# Minibinder design review: a Bdellovibrionales glutathione peroxidase

The target is glutathione peroxidase from Bdellovibrionales.

Target sequence: MRIFTLIALILCTSFAWAKDTPSSFFDLSANSLSGKKINFSTYRGKVVLVVNTASQCGFTPQLKELEEMYKKYADRGFVVLGFPSNDFKQEKGTNDEVQTFAAKEFGVTFPLFDKAPVSGKDIQPVYQFLTTQKPGLIFKDVAWNFEKFLINRKGQAVERWSSITKPSSDSITKTVEKALNEPL

Starting binder sequence: MSEEAKELEKKSMKEYAVLGYASLLRLLELHKKSGGNPESEEVMELAREIVQTIYQQYEAVEMDNMEEAYKKAEEVEKKLEELVELMKSQ

Predicted complex (target, then binder):
């Protein structure tokens, strides 16, 4: 009786392993700018705004608005996660230079992650998840710097905005407020 | 040029970038309705170039680089023409 129960449990777990695609944003990980692996389970239950960033982009001033939003909503379980990338040729610096610039010029205190692809063949797992759940109109991948994805408290991408939508816009702020008011 | 005229020029150029994107979407829709494949590798590669050039145009306006903004707008127009020709050949 115990042997058959153990075999049934092993078979059930084997079928679970056949679904190797992450079902939640909180099951992902990425390296910080300092090279430390961060498991996104640490953000579980938060509302997360995910933004691909660059330091030499005309949209880079949005970092200030992102920081203001982070500070405004942090006590309600909100976080901004920044993903630097050179995919659009506007992030030339080292990780240290990226961190220093964001902090010094825009007062950024929200987490920034290791510079990595956000589009194309070598797309990082975080952006593979995001663009699978919220594909673009023409192609699934992000098209430019400062695209935004909102993750609800259950770890699902519920909205996406292009580079031209400012963090301070009604579209973003009202959607963030709605997500913050939803129960876990 | 007055500051009011400069701001109107910037607004118009940003609106032109948005119209470029809408034009691209409309061309892809028309290609599909005409029995074309809007997801062919050649069409999608050119569409990606157009979208990225549109963002470069908008970004140039944000940086107050109107010479670059007009250059990118001209590139968008030329690439949209190339897309029409590519679609005719399919």
């Amino acid at each position: 009786m115990r042997i058959f129960t153990l075999i049934a449990l092993i078979l059930c777990t084997s079928f679970a392993w056949a679904k190797d695609t992450p079902s939640s944003f909180f099951d992902l990980s990425a390296n910080s700018l300092s090279g430390k692996k961060i498991n996104f389970s640490t953000y579980r239950g938060k509302v997360v705004l995910v933004v691909n960033t660059a330091s030499q982009c005309g949209f880079t001033p949005q970092l200030k608005e992102l920081e203001e939003m982070y500070k405004k909503y942090a006590d309600r379980g909100f976080v901004v996660l920044g993903f630097p990338s050179n995919d659009f040729k506007q992030e030339k610096g080292t990780n240290d230079e990226v961190q220093t610039f964001a902090a010094k010029e825009f007062g950024v205190t929200f987490p920034l992650f290791d510079k990595a692809p956000v589009s194309g063949k070598d797309i990082q797992p975080v952006y593979q998840f995001l663009t699978t759940q919220k594909p673009g109109l023409i192609f699934k991948d992000v098209a430019w710097n400062f695209e935004k994805f909102l993750i609800n408290r259950k770890g699902q991408a519920v909205e996406r905005w292009s580079s031209i939508t400012k963090p301070s816009s009604d579209s973003i702020t009202k959607t963030v407020e709605k997500a913050l008011n939803e129960p876990l | 040029m007055s500051e009011e005229a400069k701001e109107l020029e910037k607004k118009s150029m940003k609106e032109y970038a948005v119209l470029g994107y809408a034009s691209l979407l409309r061309l892809l829709e028309l290609h599909k309705k005409s029995g074309g494949n809007p997801e062919s590798e050649e069409v999608m590669e050119l569409a990606r170039e157009i979208v990225q050039t549109i963002y470069q145009q908008y970004e140039a306006v944000e940086m107050d680089n109107m010479e670059e903004a007009y250059k990118k707008a001209e590139e968008v127009e030329k690439k949209l023409e190339e897309l029409v020709e590519l679609m005719k050949s399919q």

All structures and outcomes here are computed predictions, and none has been verified by measurement.

## 1. Q56I

With Q56I, predicted binding is much stronger, and the variant becomes the incumbent. Binder position 56, in helix 2, lies against target Trp144 both before and after, so a nonpolar side chain may suit the indole ring better in this setting. The gain could also come from elsewhere: binder Ala47 now reaches target Phe139, and binder Tyr55 and Glu59 reach target Phe59.

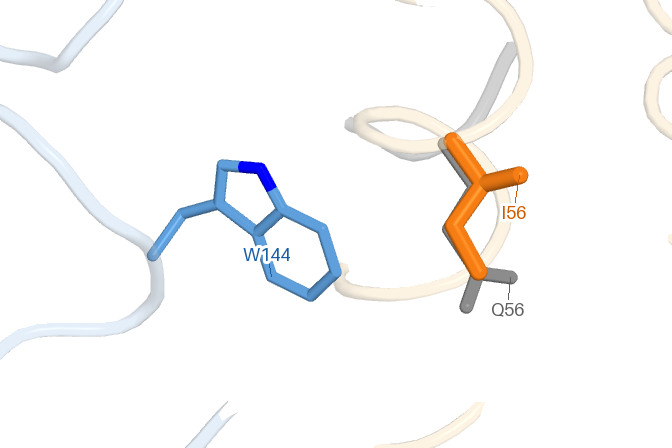
Q56I beside target Trp144, with the old side chain in gray, the new one in orange and target residues in blue. Throughout, dashed lines are the polar contacts of just the one model drawn; the discussion ignores those that don't recur across predictions.

## 2. E59G

E59G is predicted to stabilize the complex further and is carried forward. The binder's Glu59, in helix 2, touches target Gly58, Phe59 and Trp144 and hydrogen-bonds to Gln90 and Trp144. Glycine gives up those bonds and only grazes target Gly58 and Phe59. In exchange, binder Glu62 forms a salt bridge with target Lys166, and binder Met63 meets target Pro61. Removing the side chain probably lets this end of the helix settle more comfortably, and it avoids the cost of partly burying a charge.

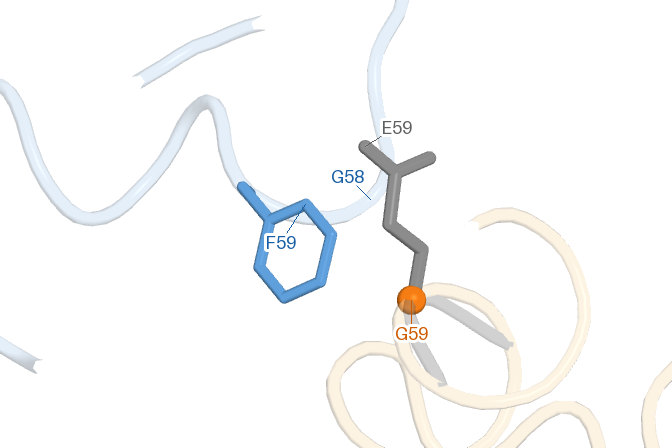
E59G near target Gly58 and Phe59, with the old binder laid onto the new pose.

## 3. E15F/L25Y/E62F

The predicted effect of E15F/L25Y/E62F is strongly negative, so the incumbent stays. In binder helix 1, position 15 has no lasting target contact as either residue, and Tyr25 keeps leucine's contacts with target Leu137 and Ile138. The clearest difference is in helix 2, where binder Phe62 cannot form the salt bridge to target Lys166 and only brushes target Gly58. That may contribute, but the three substitutions are not tested separately.

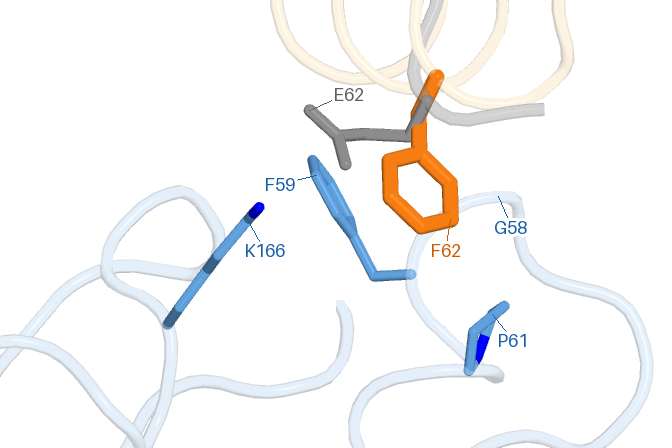
E62F with target Gly58, Phe59, Pro61 and Lys166.

## 4. Y16V

Y16V leaves predicted binding essentially unchanged and is not kept. Neither tyrosine nor valine at this helix 1 position of the binder engages the target consistently, which likely explains why the ring is dispensable.

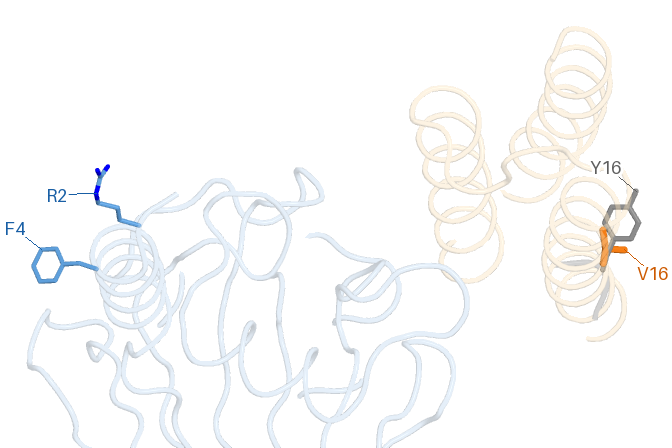
Y16V shown with target Arg2 and Phe4.

## 5. Y16K/I56Q/Y58W

Predicted binding is stronger with Y16K/I56Q/Y58W, which becomes the new incumbent. Binder Lys16 remains outside the interface, and the restored Gln56 still lies against target Trp144. Binder Trp58, in helix 2, offers a larger ring to the same target residues that tyrosine touches, Phe59 and Ile164.

The contact partners at all three positions are unchanged, so they do not reveal which substitution helps. The result does show that Ile56, despite its large early benefit, is not required in this combination.

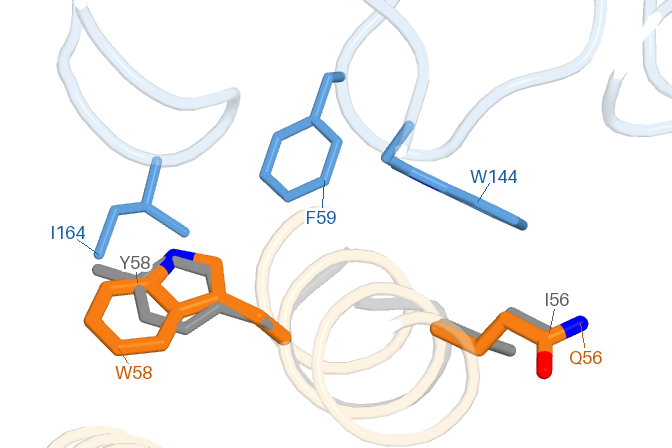
Y58W and I56Q with target Phe59, Trp144 and Ile164.

## 6. G59W

G59W is predicted to destabilize the complex severely and is discarded. Binder Gly59 sits just within reach of target Gly58 and Phe59, whereas with tryptophan the model finds no reliable placement for the binder, so no new contacts can be described. Together with the benefit of removing glutamate, this suggests that there is little room for a side chain here.

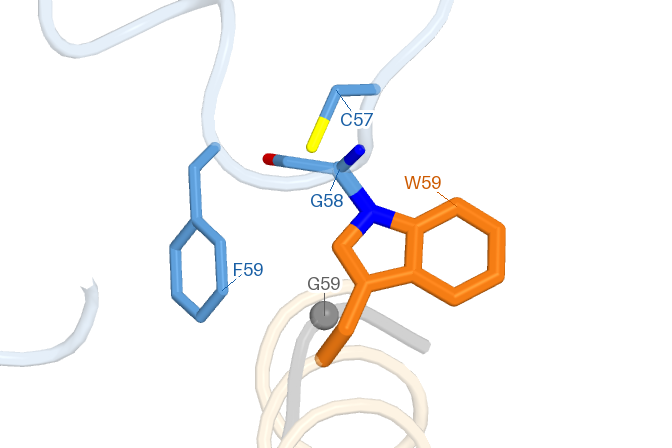
G59W with target Cys57, Gly58 and Phe59.

## 7. L25I

The predicted effect of L25I is neutral, and the incumbent keeps leucine. Binder Leu25 touches both target Leu137 and Ile138, while isoleucine, which branches closer to the backbone, reaches only Ile138. The Leu137 contact appears to add little.

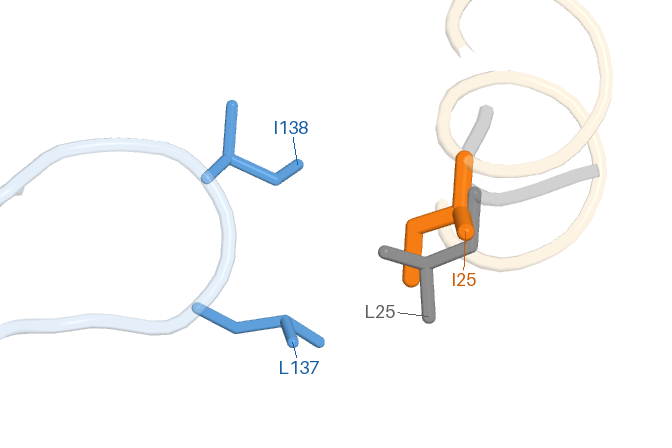
L25I beside target Leu137 and Ile138.

## 8. W58Y

Reverting with W58Y makes no appreciable difference to predicted binding, so Trp58 stays. Either aromatic residue on the binder lies against target Phe59 and Ile164. The gain in variant 5 therefore cannot simply be credited to tryptophan. The salt bridge from binder Glu62 to target Lys166 also disappears without evident cost, which cautions against blaming its loss alone for variant 3.

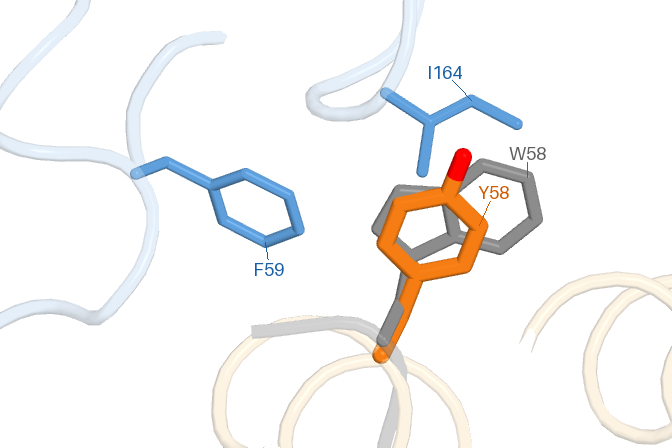
W58Y beside target Phe59 and Ile164.

## 9. L25M

L25M is predicted neither to stabilize nor to destabilize the complex and is not adopted. Like isoleucine, methionine at binder position 25 keeps the contact with target Ile138 and loses the one with Leu137. Nonpolar side chains of similar size but different shape seem to serve equally well.

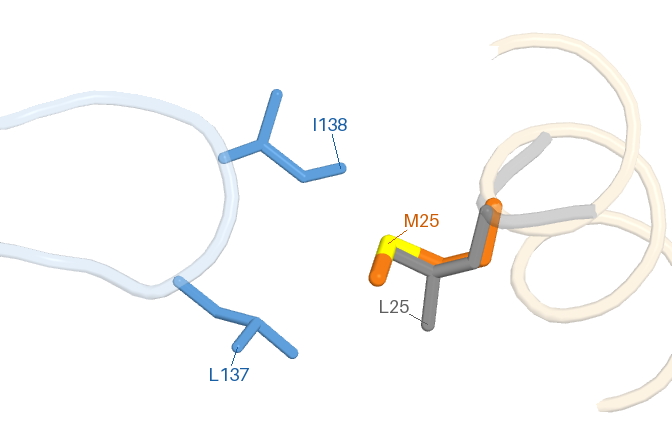
L25M beside target Leu137 and Ile138.

## 10. Q56L

Predicted binding holds steady with Q56L, and the incumbent retains glutamine. Both residues at binder position 56 rest against target Trp144. A nonpolar side chain is thus no general advantage here. The gain in variant 1 may depend on isoleucine's particular shape or on the earlier background, which still has Glu59 in the binder.

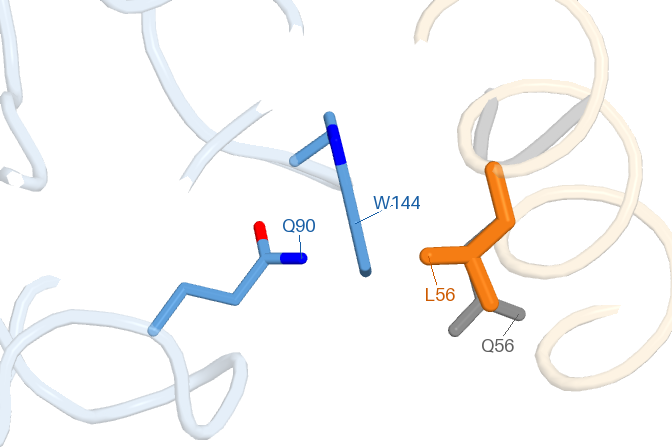
Q56L with target Gln90 and Trp144.

## 11. L24E

L24E makes predicted binding much weaker and is rejected. Binder Leu24, in helix 1, sits against target Ile138, whereas glutamate makes only glancing contact with Ile138 and Phe139. These nonpolar side chains cannot compensate a carboxylate for the water it sheds, which is a likely reason for the penalty. Binder Glu62 and Met63, in the other helix, also lose target Lys166 and Pro61 respectively, suggesting that the whole binder shifts.

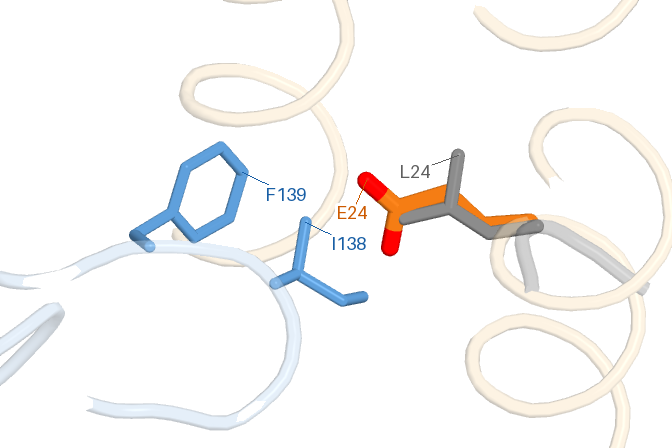
L24E beside target Ile138 and Phe139.

## 12. E29K/Y55H/W58L

For E29K/Y55H/W58L the predicted effect is negative, and the incumbent stands. Binder position 29, in helix 1, stays clear of the target with either charge. In helix 2, binder Tyr55 spans target Trp144, Ser162, Ser163 and Ile164, but the smaller histidine keeps only Trp144. Binder Leu58 holds on to target Ile164 and loses Phe59, and binder Ala47 leaves target Phe139. Shrinking two neighboring aromatic residues plausibly leaves this surface poorly covered, though the share of each substitution is unknown.

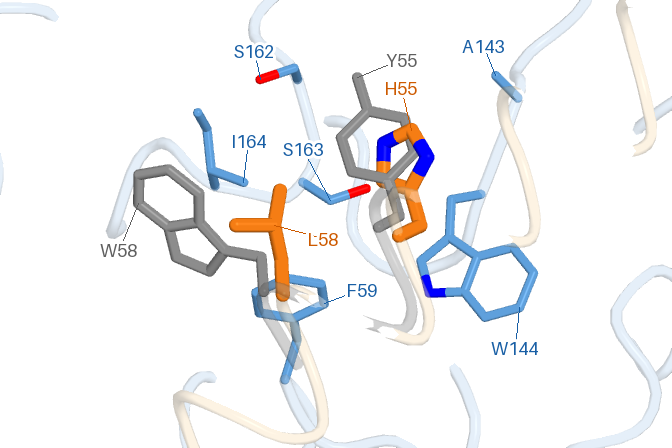
Y55H and W58L with target Phe59, Ala143, Trp144 and Ser162 through Ile164.

## 13. Y55Q

On its own, Y55Q is predicted to destabilize the complex greatly, so tyrosine remains. Like histidine, glutamine at binder position 55 touches target Trp144 but no longer reaches Ser162, Ser163 or Ile164. This time the loss traces to a single substitution. Tyrosine's long, flat side chain appears to bridge two target loops in a way that a flexible amide cannot.

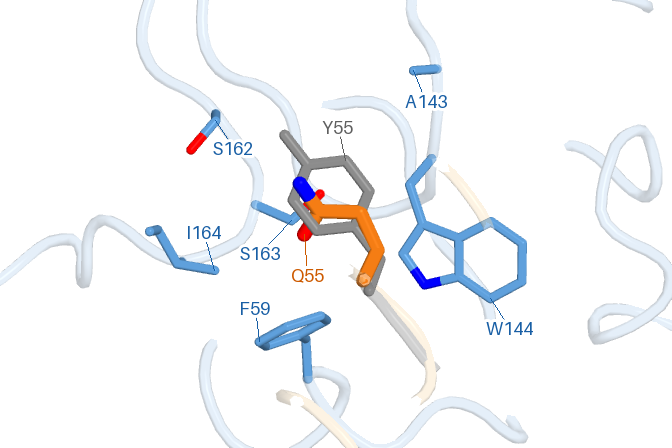
Y55Q with target Phe59, Ala143, Trp144 and Ser162 through Ile164.

## 14. A47V

A47V has little predicted effect and is not carried forward. Both alanine and valine at this helix 2 position of the binder touch target Phe139. With valine, however, binder Val51, one turn along, loses its own contact with that ring, so the extra bulk seems merely to trade one contact for another.

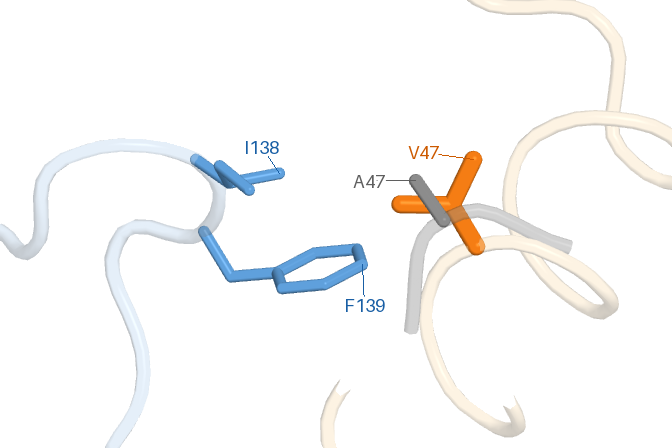
A47V near target Ile138 and Phe139.

## 15. Y21F

With Y21F, predicted binding is about the same, and the incumbent is unchanged. Binder Tyr21, in helix 1, touches target Ile138, while phenylalanine makes no persistent contact with the target. Neither the hydroxyl nor this contact appears important, perhaps because binder Leu24, Leu25 and Leu28 also surround Ile138.

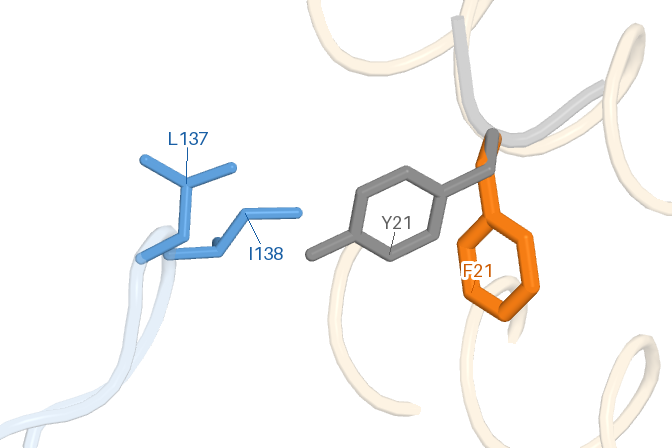
Y21F near target Leu137 and Ile138.

## 16. Y21F/L28Y/Q52M

Y21F/L28Y/Q52M gives weaker predicted binding and is set aside. Binder Phe21 again loses target Ile138, while Tyr28 keeps leucine's contact with it. In helix 2, binder Gln52 touches target Phe88 and Trp144, but methionine retains only Trp144. The contacts from binder Glu62 to target Lys166 and from binder Met63 to target Pro61 are lost as well. Since Y21F is neutral alone, suspicion falls on L28Y, Q52M or the combination.

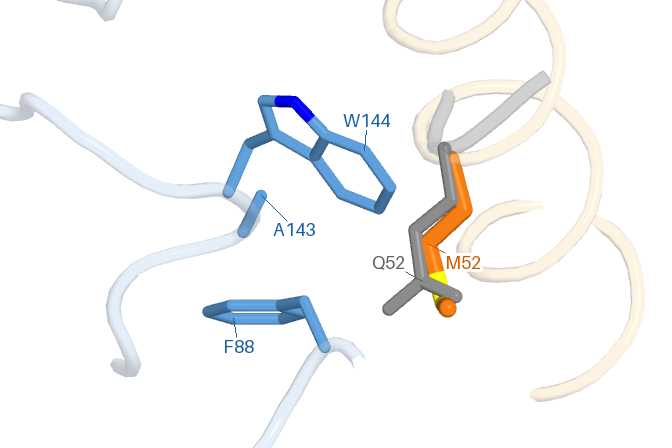
Q52M with target Phe88, Ala143 and Trp144.

## 17. A47Y

A47Y is predicted to destabilize the complex and is not kept. Binder Tyr47 reaches target Ile138 as well as Phe139, but binder Tyr21 loses Ile138 and binder Val51 loses Phe139. Each of those losses is tolerated in an earlier variant, so the likelier cause is crowding by a large ring in a space that accepts alanine or valine.

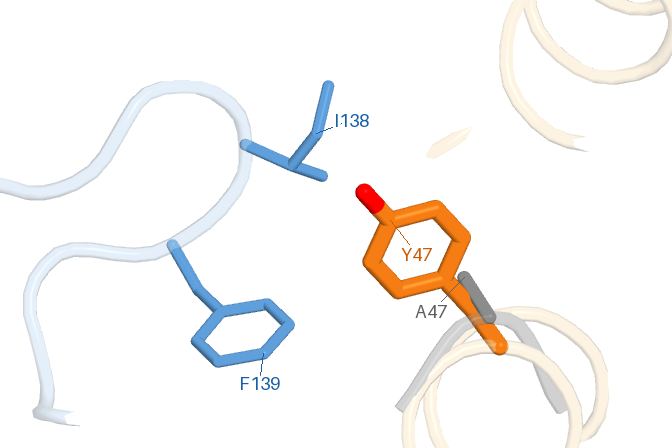
A47Y beside target Ile138 and Phe139.

## The final design and what the target favors

The best design is variant 5, which differs from the start by Y16K/Y58W/E59G. Its predicted binding is much stronger than that of the starting binder, and its interface is modelled with confidence.

Final binder sequence: MSEEAKELEKKSMKEKAVLGYASLLRLLELHKKSGGNPESEEVMELAREIVQTIYQQWGAVEMDNMEEAYKKAEEVEKKLEELVELMKSQ

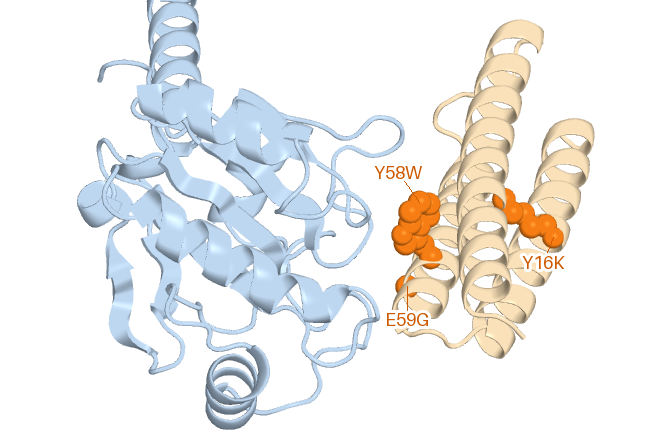
The final complex, with the target in pale blue, the binder in pale orange and the side chains that differ from the start as orange spheres.

The predictions favor a largely nonpolar grip on the target loop bearing Ile138 and Phe139. Binder Leu24, Leu25 and Leu28 gather around Ile138, while binder Met44, Ala47, Arg48 and Val51 meet Phe139. Binder position 24 is best kept hydrophobic and position 47 small, whereas position 25 accepts leucine, isoleucine or methionine.

Further along helix 2, they favor binder Tyr55 spanning target Trp144 and Ser162 through Ile164, tryptophan or tyrosine at binder position 58 against target Phe59 and Ile164, and glycine at binder position 59. Binder position 56 takes glutamine or leucine equally well. Binder Gln52 and Glu62 are reasonable to retain, although neither is tested alone and the salt bridge to target Lys166 appears dispensable.

The changes predicted to be costly are a negative charge at binder position 24, a smaller polar replacement for Tyr55, and a bulky ring at binder position 47 or 59.